The target was the ShKT domain-containing protein of Haemonchus placei, possibly a single domain of it.

Target sequence: MYGIINKQPFSSATPCEDDPNTNCAKLKSKCSDHRYDDLLNNHCRKTCGRCDTLSTISACFDASNQCKEWNTNGFCNSTFYDEPFKKQYCAKTCSLC

Starting antibody Fv, with heavy (HC) and light (LC) chains each numbered sequentially: VH: QVQLKQSDAELVKPGASVKISCKASGYTSTNPVMHWVKQKPEQGLDWIGYIDLDDLTTKYNEKFKDKVTLTADKSSSTASMHLNSLTSEDSAVYFCKRWHNDTLYWGQGTTLTVSS VL: DILMTQSHKFMSTSVGDRVSITCKASQDILIFLAWYQQKPGRSPKVLIYSATSRQTGVPDRFTGSGSGTDFTLTISNVQSEDLTDYFCQQGYSAPFTFGVGTKLELK

All structures and binding effects described here were computed, not measured.

## Candidate 1

LC p.Ala94Glu was predicted to fall far behind the parent sequence, and no reliable binding pose emerged. In the parent, the backbone of this CDR-L3 alanine hydrogen-bonded to target Glu69. A second carboxylate placed so close probably caused repulsion or crowding.

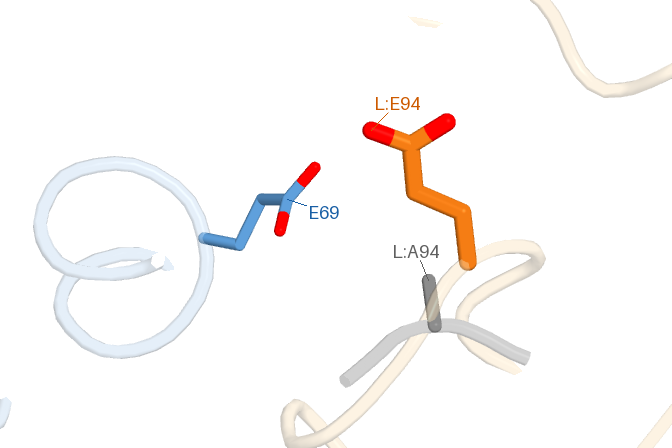
LC p.Ala94Glu beside target Glu69, with the old side chain gray, the new one orange and target residues blue. These views use one predicted model apiece and draw its polar contacts as dashes; the discussion ignores those that don't recur across predictions.

## Candidate 2

Introduced into the binder, LC p.Gly91Leu improved predicted affinity. The CDR-L3 glycine had only grazed target Trp70 and Asn73, whereas leucine packed against Asn73, apparently filling unused space. HC Asn31 and LC Tyr49 also gained hydrogen bonds to the target backbone, at Asn71 and Asn73 respectively. This candidate became the parent sequence.

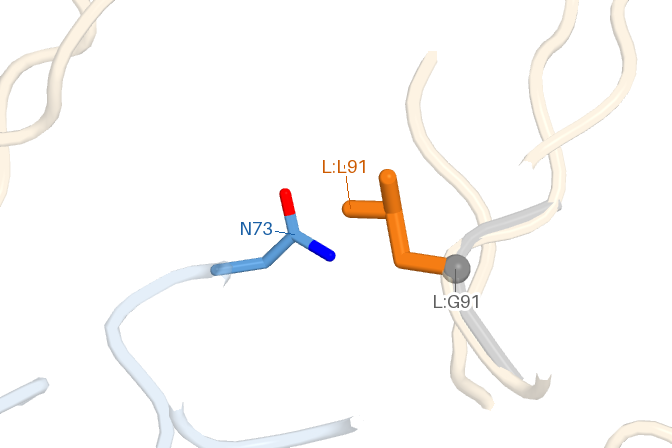
LC p.Gly91Leu with target Asn73.

## Candidate 3

LC p.Phe32Glu seemed to hurt modelled binding severely, leaving no credible pose. The CDR-L1 phenylalanine had rested against four target aromatics: Trp70, Phe75, Tyr81 and Phe85. Glutamate offered little nonpolar surface, and burying its charge among these rings would likely have been costly.

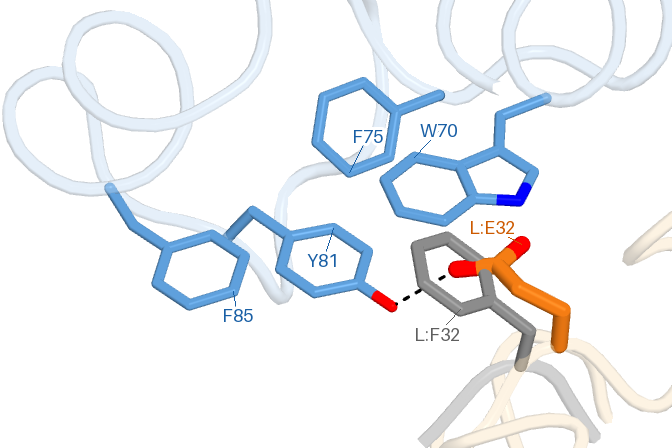
LC p.Phe32Glu with target Trp70, Phe75, Tyr81 and Phe85.

## Candidate 4

The predicted affinity of HC p.Asp102Arg was lower than that of the parent sequence. In CDR-H3, aspartate had hydrogen-bonded to target Ser78 and Thr79 and packed against both and Phe80. Arginine kept only the packing on Thr79. HC Trp99 gained contact with target Ser78 but lost its hydrogen bond to the Asn73 backbone. The loop's hydroxyl and backbone groups appeared to suit a short hydrogen-bond acceptor better than a long donor.

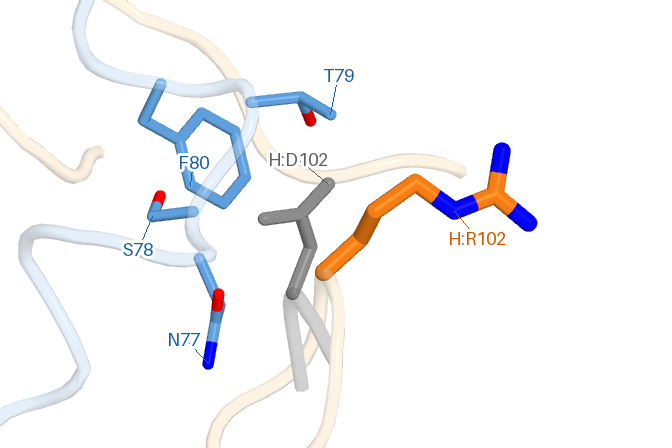
HC p.Asp102Arg with target Ser78, Thr79 and Phe80.

## Candidate 5

LC p.Tyr92Phe came out about level with the parent sequence in the predictions and was not retained. Both residues packed against target Gln66 and Trp70 and hydrogen-bonded to Trp70 through their own backbone. The hydroxyl at this CDR-L3 position therefore appeared dispensable.

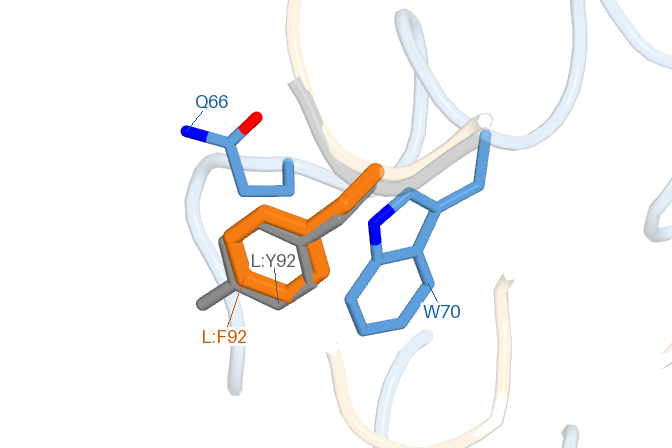
LC p.Tyr92Phe with target Gln66 and Trp70.

## Candidate 6

With LC p.Ser50Leu, predicted affinity was compromised. Leucine still packed against target Tyr81 but lost the hydrogen bond that this CDR-L2 serine had made to the Phe80 backbone. LC Leu30 also lost contact with target Tyr89, and LC Phe32 with Tyr81 and Phe85, suggesting that the added bulk pushed CDR-L1 away from the aromatic patch.

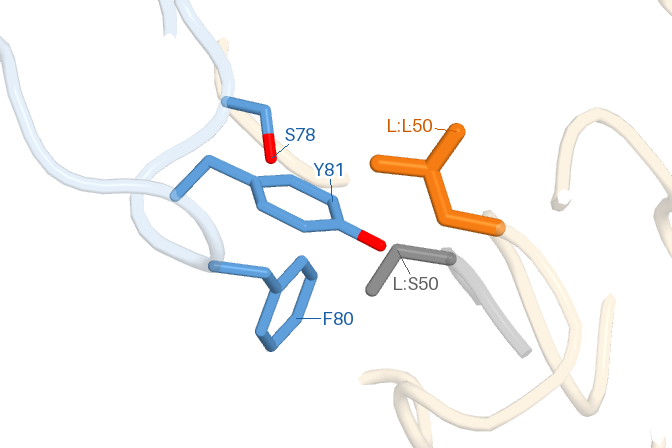
LC p.Ser50Leu with target Phe80 and Tyr81.

## Candidate 7

LC p.Phe32Tyr + LC p.Tyr92Ser + LC p.Phe96Trp appeared highly damaging to modelled binding, and the complex could not be placed with confidence. The mutations added a hydroxyl among the target's aromatics, removed the ring lying on target Gln66 and Trp70, and enlarged the one against target Glu69. Their individual effects could not be separated.

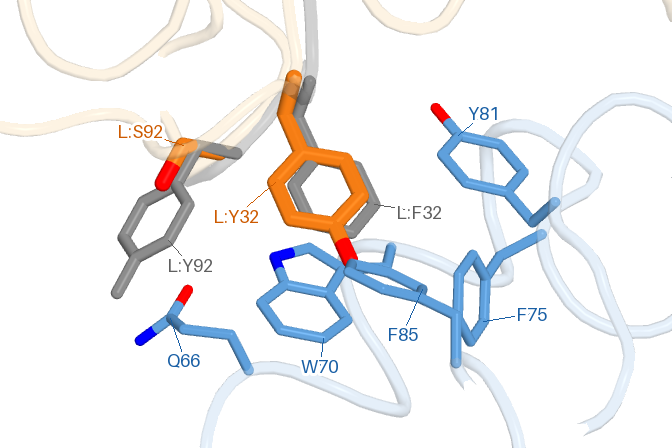
LC p.Phe32Tyr and LC p.Tyr92Ser, laid onto the parent's pose, with target Gln66, Trp70, Phe75, Tyr81 and Phe85.

## Candidate 8

For HC p.Tyr50Ser + HC p.Trp99Leu + LC p.Leu91His, computed affinity was much lower than for the parent sequence. HC Tyr50 had packed against target Thr72, and HC Trp99 against Asn73 and Gly74, with a hydrogen bond to the Asn73 backbone. Their smaller replacements scarcely reached these residues, although LC His91 still packed on Asn73.

HC Asn31, Val33 and His35 also lost interactions along target Asn71 to Asn73, while LC Tyr92 and Phe96 gained others with target Gln66 and Thr72. The heavy chain's hold seemed to have loosened, though no single mutation could be blamed.

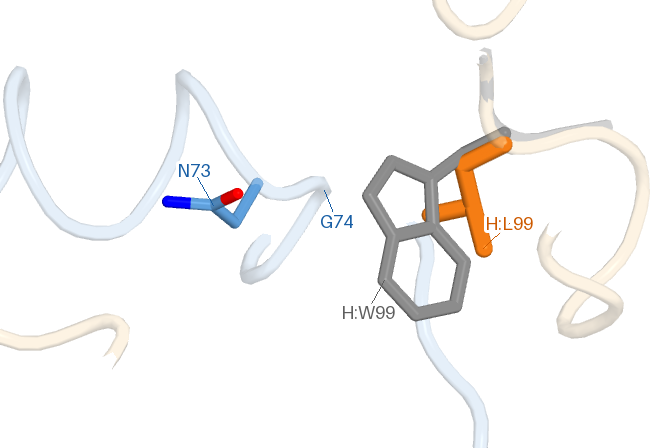
HC p.Trp99Leu, with the parent laid onto the new pose, beside target Asn73 and Gly74.

## Candidate 9

LC p.Arg54Gln was expected to bind about as well as the parent sequence and was not carried forward. Neither side chain more than brushed target Phe80, so this CDR-L2 position was probably too peripheral for its charge to matter.

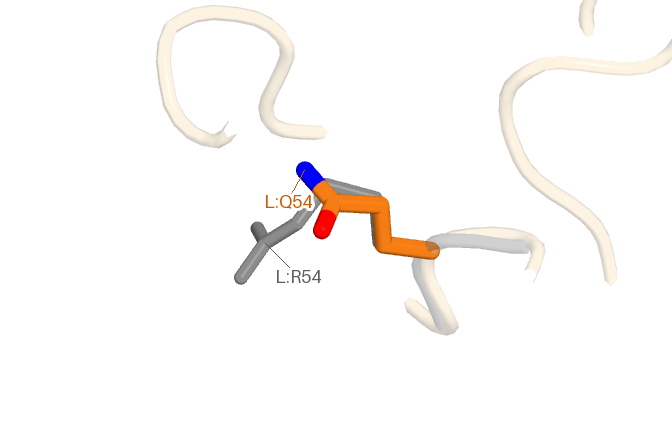
LC p.Arg54Gln, with the parent laid onto the new pose and no target residue near enough to draw.

## Candidate 10

Introduced together, LC p.Tyr49His + LC p.Leu91Asp + LC p.Tyr92Val sharply reduced predicted affinity and yielded no dependable pose. Framework residue LC Tyr49 had packed against target Phe80 and Tyr81 and hydrogen-bonded to the Asn73 backbone. LC Leu91 had covered target Asn73, and LC Tyr92 had covered Gln66 and Trp70. Lost nonpolar surface and a buried charge at LC position 91 were plausible causes, but neither was isolated.

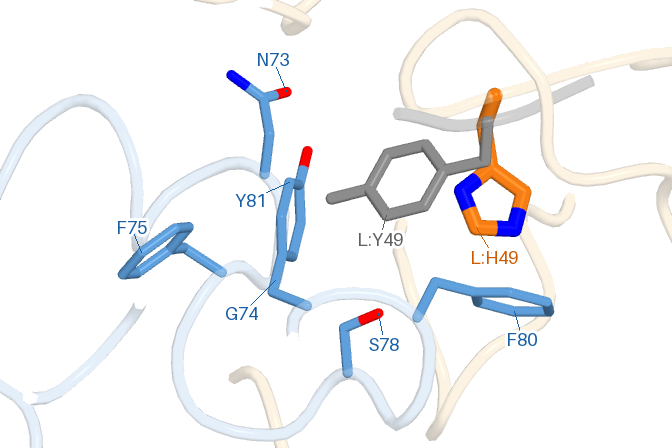
LC p.Tyr49His with target Asn73, Phe80 and Tyr81.

## Candidate 11

LC p.Leu30Met seemed to help binding in the model. Methionine kept the CDR-L1 leucine's contacts with target Trp70 and Tyr89 and also reached Phe85. Its longer, flexible side chain presumably fitted between the rings more readily, and sulfur generally pairs well with aromatics. This candidate became the parent sequence.

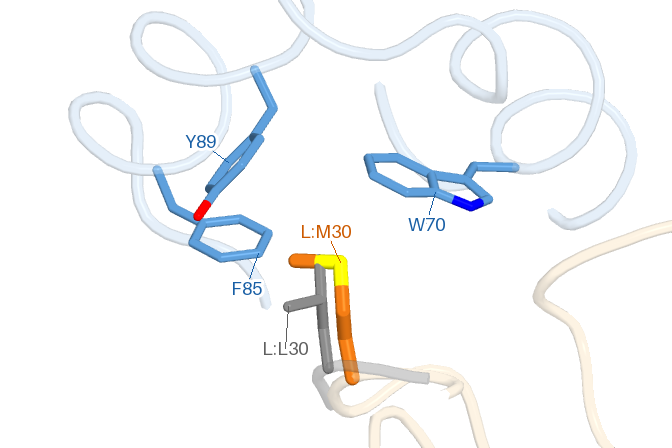
LC p.Leu30Met with target Trp70, Phe85 and Tyr89.

## Candidate 12

Compared with the parent sequence, LC p.Phe96Tyr had lower predicted affinity. The CDR-L3 phenylalanine had packed against target Glu69, whereas tyrosine instead hydrogen-bonded to Thr72 and to both the side chain and backbone of Glu69. The contacts alone did not explain the decline, although the new bonds may not have repaid the lost packing and the cost of burying a hydroxyl.

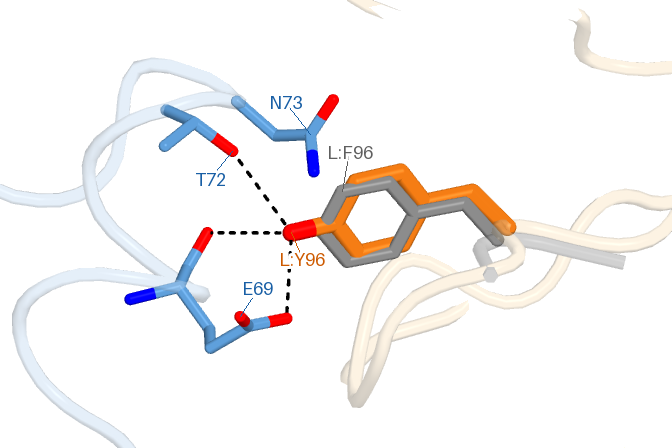
LC p.Phe96Tyr with target Glu69 and Thr72.

## Candidate 13

HC p.Asp102Asn + LC p.Phe32Ile + LC p.Tyr49Ile was predicted to come out ahead of the parent sequence. HC Asn102 kept the hydrogen bonds to target Thr79 and the packing on Thr79 and Phe80, but lost Ser78. LC Ile32 retained target Trp70, Tyr81 and Phe85 without Phe75, and LC Ile49 retained only Phe80.

Elsewhere, HC Lys97 gained a hydrogen bond to target Asn73, and HC Trp99 gained packing on Ser78 and Phe80. The smaller light-chain residues may have let CDR-H3 settle closer, but credit belonged only to the set. All three mutations entered the parent sequence.

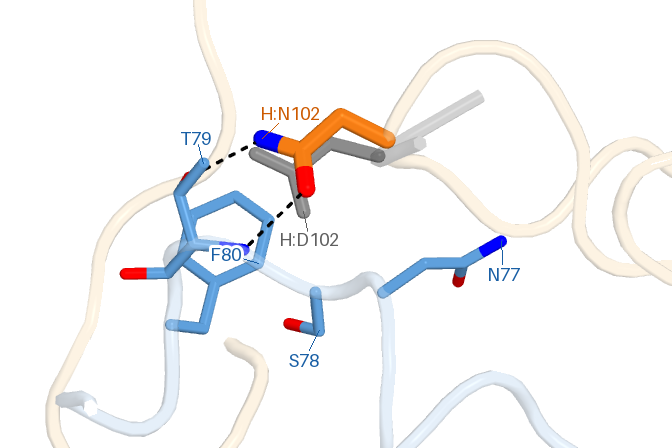
HC p.Asp102Asn with target Ser78, Thr79 and Phe80.

## Candidate 14

Introducing LC p.Ile31Thr weakened predicted affinity. The CDR-L1 isoleucine had packed against target Tyr2, Tyr81 and Phe85, while threonine made only marginal contact with Tyr81. Although similarly branched, it was evidently too short and polar to bridge these rings.

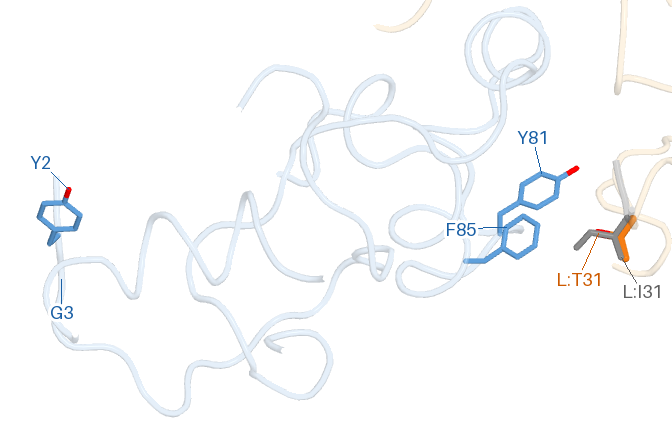
LC p.Ile31Thr with target Tyr2, Tyr81 and Phe85.

## Candidate 15

LC p.Phe96Tyr, now made in the updated parent sequence, seemed to hurt modelled binding greatly. As in candidate 12, packing on target Glu69 gave way to hydrogen bonds with Glu69 and Thr72. The contacts did not reveal why the penalty was larger, but in both backgrounds the extra hydrogen bonds accompanied a poorer prediction.

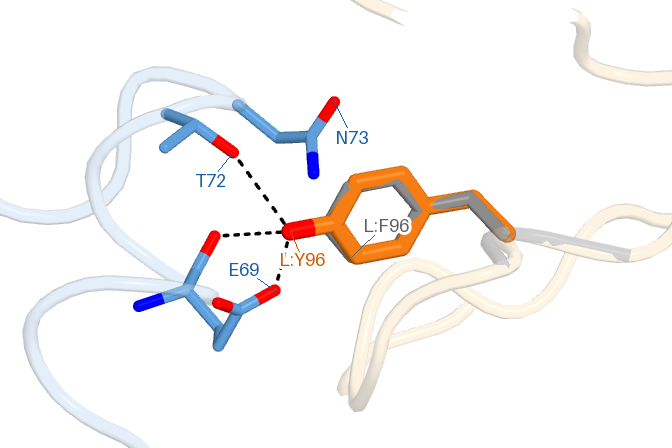
LC p.Phe96Tyr in the updated parent, with target Glu69 and Thr72.

## Candidate 16

The predicted affinity of HC p.Trp99Ser + LC p.Ile49Leu + LC p.Tyr92Gln was far below that of the parent sequence, with no convincing pose. HC Trp99 had spanned target Asn73, Gly74, Ser78 and Phe80, which serine could hardly do. LC Ile49 had touched target Phe80, and LC Tyr92 had lain against Gln66 and Trp70. Removing two aromatic rings was a likely cause, although the mutations were not examined separately.

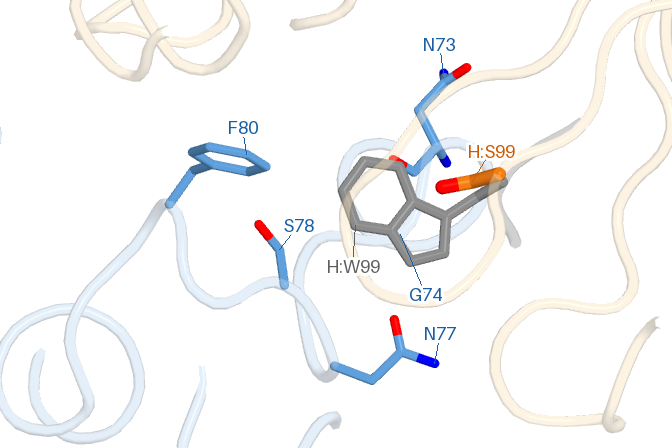
HC p.Trp99Ser, laid onto the parent's pose, with target Asn73, Gly74, Ser78 and Phe80.

## Candidate 17

HC p.Val33Ile was predicted to trail the parent sequence. Both CDR-H1 residues packed against target Thr72. However, HC Lys97 lost its hydrogen bond to target Asn73 and HC Trp99 its packing on Ser78 and Phe80, while HC Asn102 gained contact with Ser78. The extra carbon may have shifted the target enough to disturb CDR-H3.

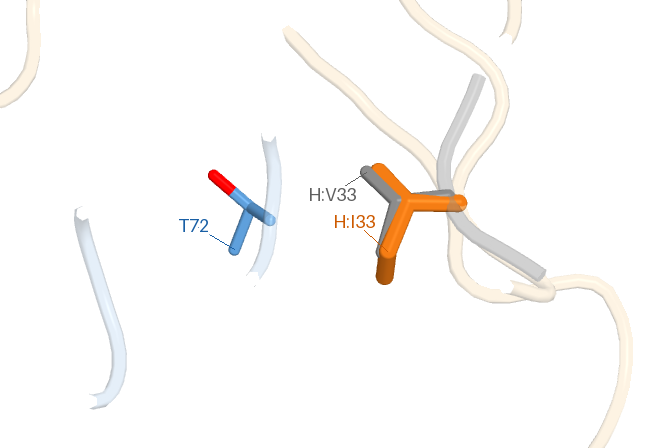
HC p.Val33Ile with target Thr72.

## Final design and target preferences

Candidate 13 was the best design overall, carrying HC p.Asp102Asn + LC p.Leu30Met + LC p.Phe32Ile + LC p.Tyr49Ile + LC p.Gly91Leu. It was predicted to bind far better than the starting antibody, with moderate confidence in the modelled interface.

Final sequence: VH: QVQLKQSDAELVKPGASVKISCKASGYTSTNPVMHWVKQKPEQGLDWIGYIDLDDLTTKYNEKFKDKVTLTADKSSSTASMHLNSLTSEDSAVYFCKRWHNNTLYWGQGTTLTVSS VL: DILMTQSHKFMSTSVGDRVSITCKASQDIMIILAWYQQKPGRSPKVLIISATSRQTGVPDRFTGSGSGTDFTLTISNVQSEDLTDYFCQQLYSAPFTFGVGTKLELK

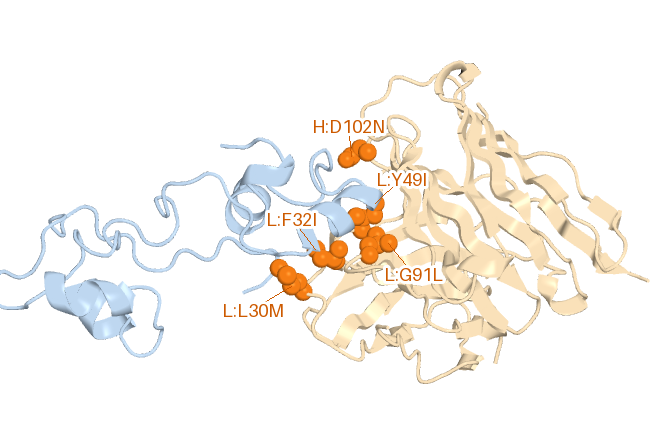
The final complex, with the target pale blue, the binder pale orange and side chains differing from the start as orange spheres.

The predictions favored nonpolar side chains against the target's aromatic patch of Tyr2, Trp70, Tyr81, Phe85 and Tyr89. Methionine at LC 30 and isoleucine at LC 31 served well, and LC 32 accommodated phenylalanine or isoleucine. Tyrosine or phenylalanine suited LC 92, over target Gln66 and Trp70.

Around target Thr72 and Asn73, they favored leucine at LC 91 and valine at HC 33, with HC His35 and Lys97 supplying hydrogen bonds and HC Tyr50 supplying packing. HC Trp99 linked this region to target Ser78 and Phe80. The target's Thr79 and Phe80 loop suited short polar partners: asparagine or aspartate at HC 102 and serine at LC 50. Target Glu69 was held by a salt bridge from HC Lys59, the backbone of LC Ala94 and the ring of LC Phe96.

The predictions disfavored glutamate at LC 32 or 94, threonine at LC 31, tyrosine at LC 96, and the larger residues tried at LC 50, HC 33 and HC 102. Every candidate that removed the aromatic ring at LC 92 or HC 99 also fared much worse, although always alongside other mutations.